Biochemist: Which surface of the target, the bacterial sulfurtransferase TusE, does this nanobody cover?

The target sequence is: MAQLKVGDFSLDLDEDGFIQQPEKWDKNVALALAETEGVNELSEKHWKLVNYLREYYQKFGVAPMIRKVCKDTNMKLNEIYELFPSGPAKGACKVAGLPKPTGCV

The starting nanobody is: QVQLQESGGGLVQAGGSLRLSCAVSGSTFSDLTFDWYRQAPGKQRELVASLFPSGVEFYADSVKGRFTITRDNAKNTVYLQMNSLKPEDTAVYYCHAARFRSPPGFSTEDYWGQGTQVTVSS

Structural biologist: It covers the N-terminal strands and a neighbouring helix. All structures and binding effects here are computed, not measured. Numbering is sequential along each chain, with no antibody scheme.

In the binder's CDR2, E57 and Y59 pair backbone to backbone with target K5 and Q3. Binder V56 rests against target L4 and A32, and binder F58 against target A2 and L13. At the helix, binder F52 lies on target E35 and T36, while binder S54 hydrogen bonds to that same E35. Framework residues D61 and K64 hold the backbone of target M1, and F100 in CDR3 meets target G38.

Biochemist: Call the best design so far the template, beginning with this one. What does the binder swap R101->E do?

Structural biologist: Predicted affinity falls sharply. R101, in CDR3, only grazes target G38, yet with glutamate there the binder has no reliable placement. The nearby target surface is acidic, so replacing a positive charge with a negative one may cause repulsion.

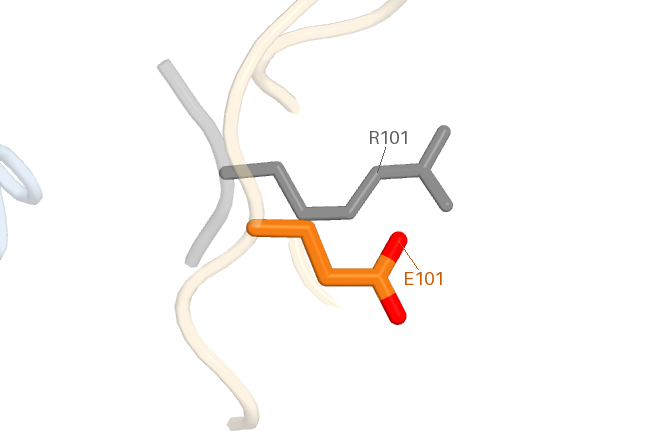
R101->E is overlaid on the earlier pose, with the old side chain gray and the new one orange; target residues, blue in close-ups, are too distant to appear. These views use one predicted model apiece and draw its polar contacts as dashes; the text counts only contacts that most of the models share.

Biochemist: How about F52->L, in CDR2?

Structural biologist: Predicted binding is much weaker. The phenylalanine ring lies against target E35 and T36, and the leucine design gives no convincing complex. Leucine is still hydrophobic, but its branched shape probably cannot replace a broad, flat ring on this helix.

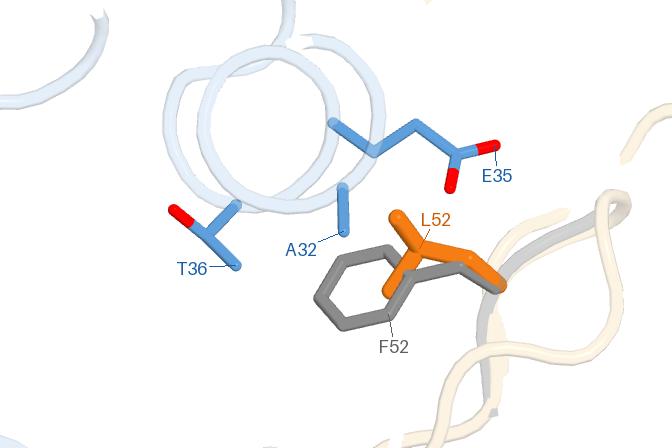
F52->L is overlaid on the earlier pose beside target A32, E35 and T36.

Biochemist: And S54->Y, two residues along?

Structural biologist: That design comes out far behind in the prediction. Serine makes both backbone and side-chain hydrogen bonds with target E35, whereas tyrosine leaves the binding position unresolved. It keeps a hydroxyl but holds it much farther out, which likely spoils the close fit.

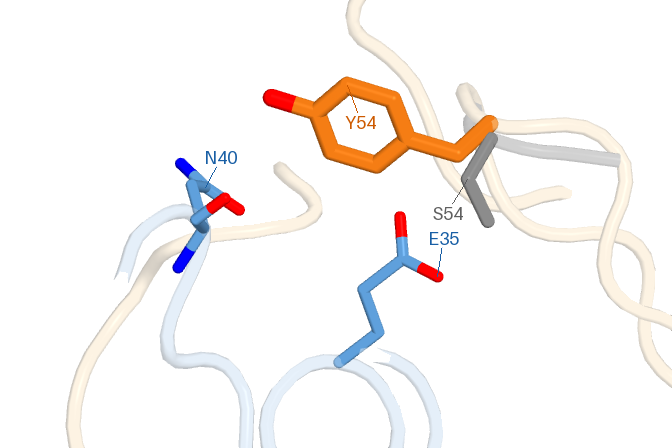
S54->Y appears on the earlier pose with target E35 and N40.

Biochemist: What happens with F52->I + S54->Y?

Structural biologist: The predicted effect is strongly negative. Both original residues engage target E35, with F52 also covering target T36, and no dependable arrangement emerges once they are replaced. The tyrosine swap is already damaging alone, so isoleucine's share is unknown.

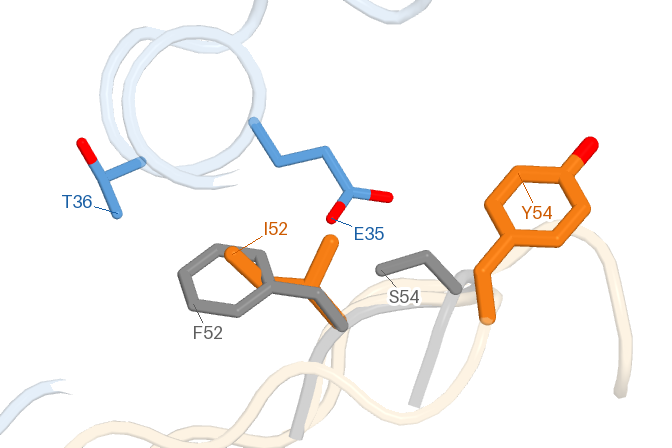
F52->I + S54->Y is set on the earlier pose next to target E35 and T36.

Biochemist: What about D31->S, in CDR1?

Structural biologist: Predicted affinity rises substantially, and this becomes the template. Neither aspartate nor serine keeps a steady contact with the target, although elsewhere binder K64 gains packing against target M1. Removing a negative charge may help against an acidic partner, but the local contacts don't explain the gain.

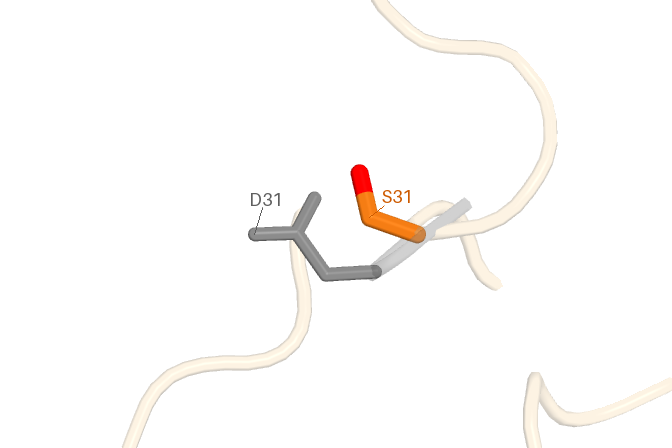
D31->S is shown with no target residue near enough to draw.

Biochemist: With S31 in place, what does S54->N + F100->L give?

Structural biologist: Much weaker predicted binding. In this template, binder F100 reaches target E35, G38, V39 and N40, while binder S54 bonds to E35. The new design cannot be placed with confidence. Lengthening the serine or losing the ring could each be responsible.

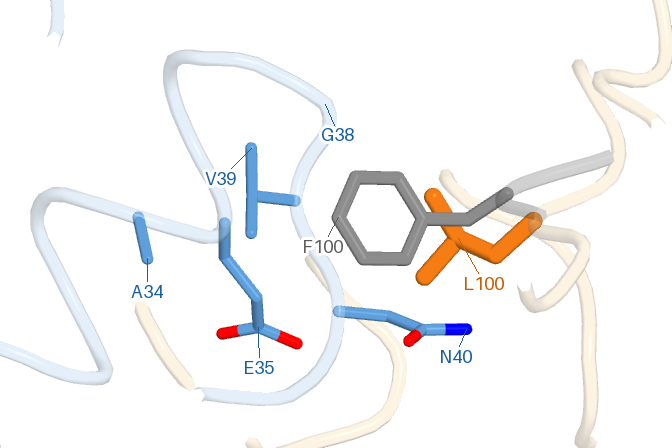
F100->L is overlaid on the earlier pose among target A34, E35, G38, V39 and N40.

Biochemist: How does S107->T fare, in CDR3?

Structural biologist: It comes out behind in the prediction. Neither residue touches the target consistently, so the contacts offer no explanation. Threonine's extra methyl group might alter the shape the loop prefers.

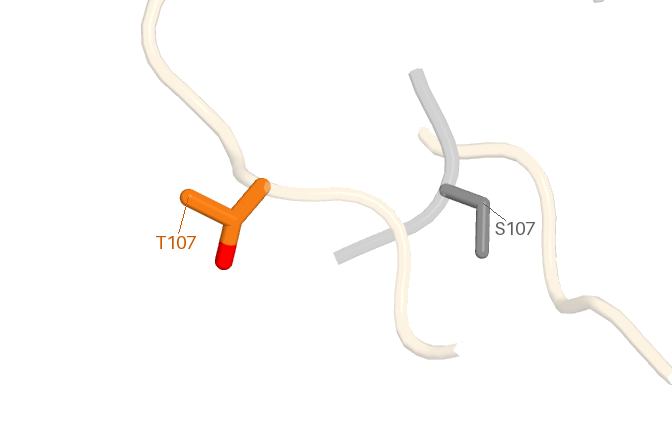
S107->T is shown with the old binder laid onto the new pose and no target residue in range.

Biochemist: And S30->R + P104->G?

Structural biologist: Predicted binding is stronger, and both swaps join S31 in the template. Position 30, in CDR1, has no lasting target contact before or after. In CDR3, P104 rests against target P85, whereas G104 makes a backbone-to-backbone hydrogen bond with target E82. Glycine offers flexibility and the backbone NH that proline lacks, which plausibly allows that bond. Still, the swaps arrive together, so neither can take the credit alone.

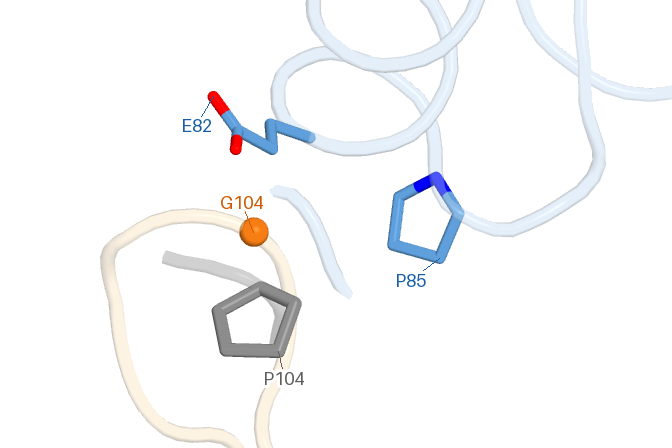
P104->G is shown with target E82 and P85.

Biochemist: From that template, what does F58->L do?

Structural biologist: Predicted affinity falls steeply. This CDR2 ring covers target A2 and L13; leucine keeps A2 but trades L13 for target L4. Binder D61 and K64 also lose their hydrogen bonds to the backbone of target M1, and binder E57 stops packing against target K5. The ring seems to set how this whole stretch sits on the target's strands.

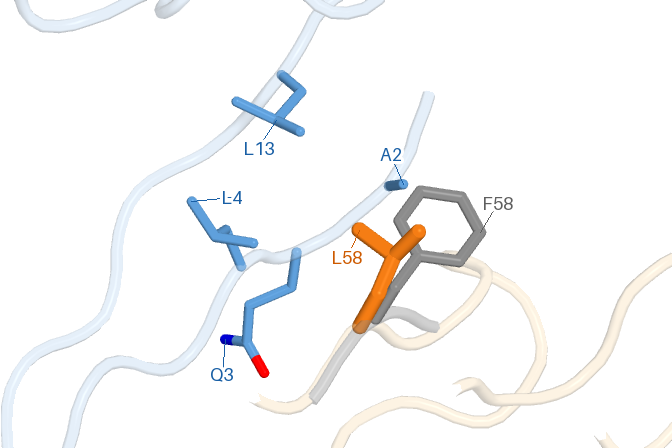
F58->L is shown against target A2, Q3, L4 and L13.

Biochemist: What does F52->L do on the current template?

Structural biologist: Its predicted effect is again strongly negative. Without the ring against target E35 and T36, no trustworthy complex forms in the model. The swaps carried in CDR1 and CDR3 don't make up for it.

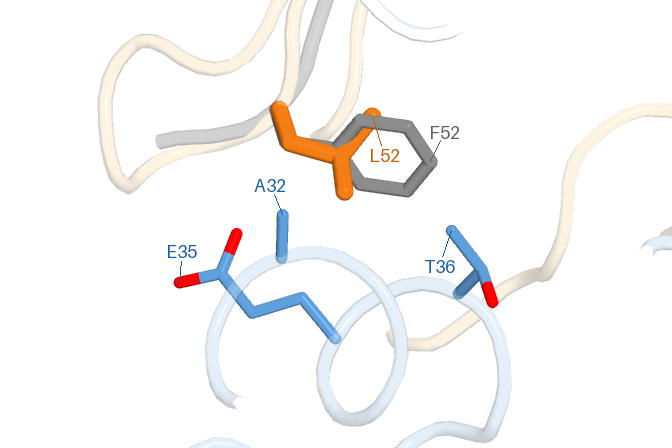
F52->L is shown near target A32, E35 and T36.

Biochemist: And F52->M + S54->R?

Structural biologist: This design comes out far behind in the prediction. Methionine still lies against target E35 and T36. Arginine keeps the backbone hydrogen bond to E35, packs against it and reaches the backbone of target N40, but serine's side-chain bond to E35 is gone. Losing that bond or the ring may outweigh the additions. Notice that placing arginine beside glutamate yields no salt bridge here.

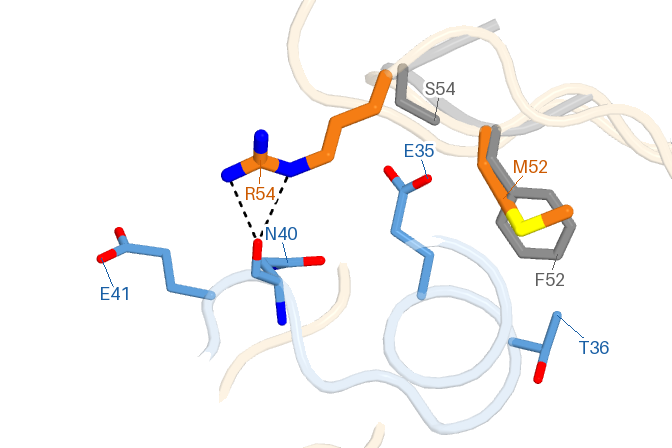
F52->M + S54->R is shown with target E35, T36, N40 and E41.

Biochemist: What comes of P103->F, in CDR3?

Structural biologist: Predicted affinity is about level, so the template stays. Proline has no regular partner on the target, while phenylalanine reaches target T36 and binder S102 picks up target E37. The added contacts bring no clear benefit, perhaps because the loop gives up proline's rigidity.

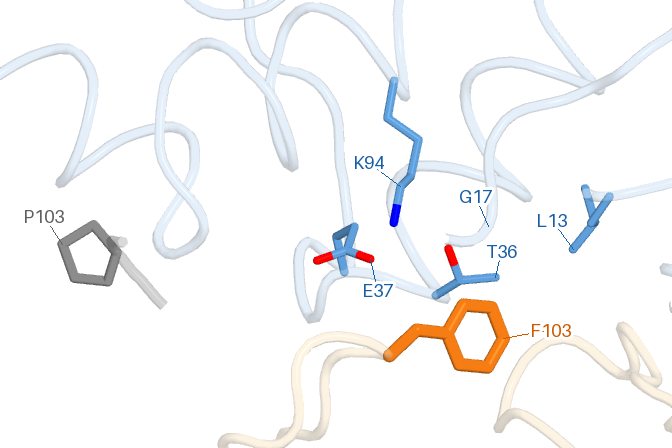
P103->F is shown with the old binder laid onto the new pose, amid target L13, G17, T36, E37 and K94.

Biochemist: How about F52->Y?

Structural biologist: The predicted effect is roughly neutral, and the template keeps phenylalanine. Tyrosine covers the same target residues, E35 and T36. Set against leucine, this suggests that the flat aromatic ring is what matters, with an added hydroxyl tolerated.

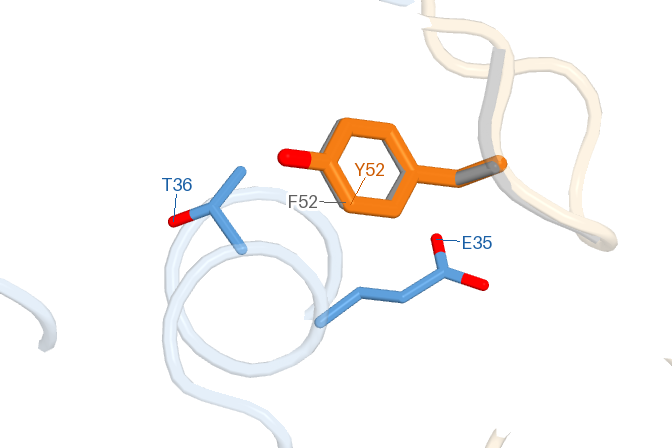
F52->Y is shown beside target E35 and T36.

Biochemist: What does F58->L + G104->N give?

Structural biologist: Predicted binding is far weaker. Leucine touches target L4 instead of A2 and L13, and asparagine loses glycine's backbone bond to target E82. Binder D61 and K64 lose their earlier hydrogen bonds to target M1, and K64 its packing there, though D61 gains a backbone-to-backbone bond with M1. Since F58->L is very costly alone, the asparagine's own effect is unclear.

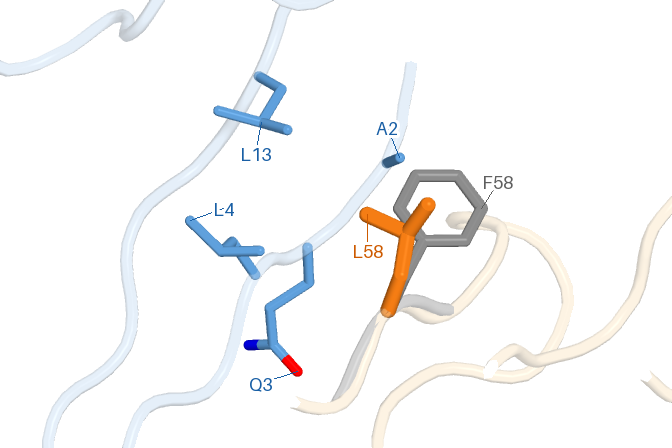
F58->L is shown alongside target A2, Q3, L4 and L13.

Biochemist: And F100->Y?

Structural biologist: Predicted binding is essentially unchanged, and the swap isn't carried forward. Phenylalanine touches target G38, while tyrosine has no persistent contact. That suggests this small CDR3 contact contributes little in the current template.

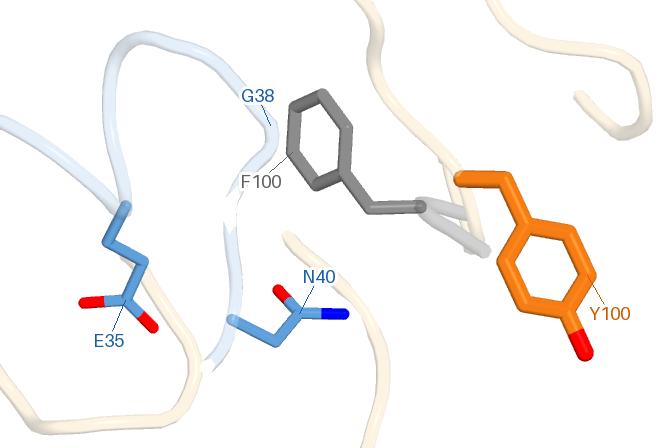
F100->Y is shown with target E35, G38 and N40.

Biochemist: What about F52->Y + F58->I?

Structural biologist: Predicted affinity falls. Tyrosine preserves the packing against target E35 and T36, but isoleucine meets target L4 in place of A2 and L13. Binder V56 loses target L4, binder D61 and K64 lose their bonds to the backbone of target M1, and D61 ends up near the like-charged target D12. As F52->Y alone is neutral, the isoleucine is the likelier cause.

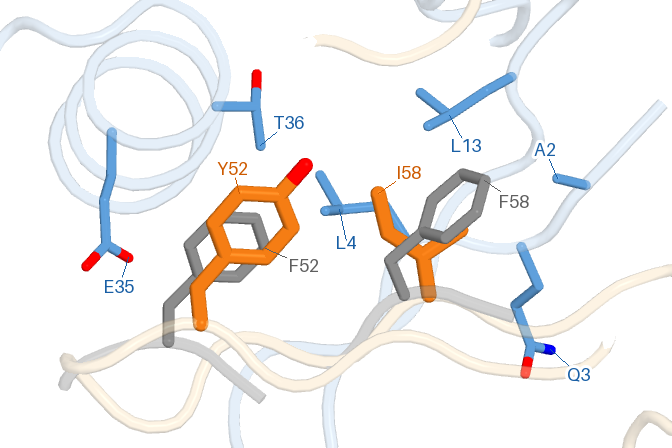
F52->Y + F58->I is shown with target A2, Q3, L4, L13, E35 and T36.

Biochemist: How does F52->W + G105->N turn out?

Structural biologist: It comes out a long way behind in the prediction. In the template, binder F52 sits on target E35 and T36, and G105 in CDR3 just brushes target G38. With both replaced, the binder finds no well-defined position. Tryptophan may be too bulky, or the loop may need its glycine; this design can't separate the two.

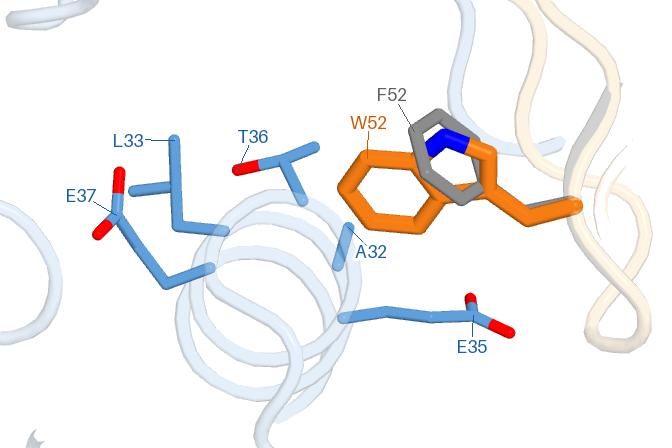
F52->W is overlaid on the earlier pose by target A32, L33, E35, T36 and E37.

Biochemist: And E57->Q, in CDR2?

Structural biologist: Predicted affinity holds about steady, leaving the template as it is. Glutamine keeps the backbone pairing with target K5 but no longer packs against it. The main chain appears to matter more here than the negative charge, even with a lysine opposite.

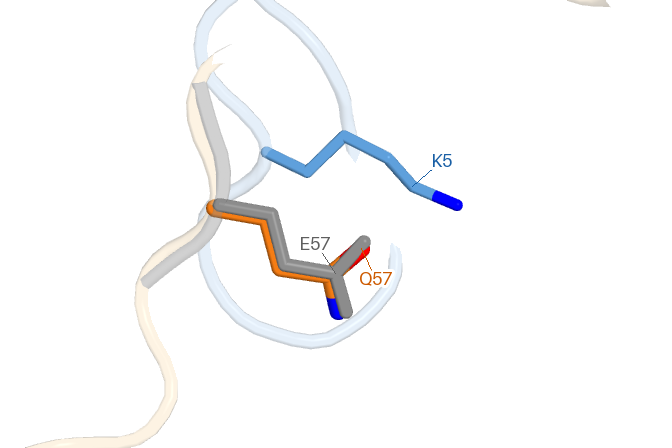
E57->Q is shown next to target K5.

Biochemist: Which design is the best overall?

Structural biologist: The one carrying S30->R + D31->S + P104->G. Its predicted binding is much stronger than the starting nanobody's, with moderate confidence in the modelled interface.

Its sequence is: QVQLQESGGGLVQAGGSLRLSCAVSGSTFRSLTFDWYRQAPGKQRELVASLFPSGVEFYADSVKGRFTITRDNAKNTVYLQMNSLKPEDTAVYYCHAARFRSPGGFSTEDYWGQGTQVTVSS

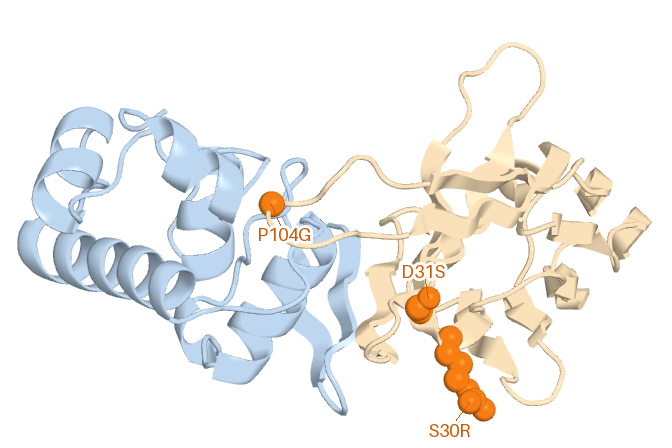
The whole final complex has the target in pale blue, the binder in pale orange and the side chains that differ from the start as orange spheres.

Biochemist: So what does this target want from a binder?

Structural biologist: The predictions favor keeping CDR2 as the core of the interface. Against the target's helix, that means phenylalanine or tyrosine at binder position 52 and a small hydrogen-bonding serine at 54. Against the strands, it means phenylalanine at 58, with the hydrophobic V56 nearby and the backbones of 57 and 59 paired to target K5 and Q3. Glutamate and glutamine both serve at 57. In the best design, binder D61 and K64 hold target M1, and K64 also forms a salt bridge with target D12.

The predicted gains lie outside that core: serine in place of aspartate at binder position 31, and arginine at 30 together with a glycine at 104 whose backbone reaches target E82. Tyrosine at 100 and phenylalanine at 103 are tolerated without clear benefit. The predictions argue against aliphatic replacements for the binder's rings at 52 and 58, a bulky residue at 54, glutamate at 101 and threonine at 107.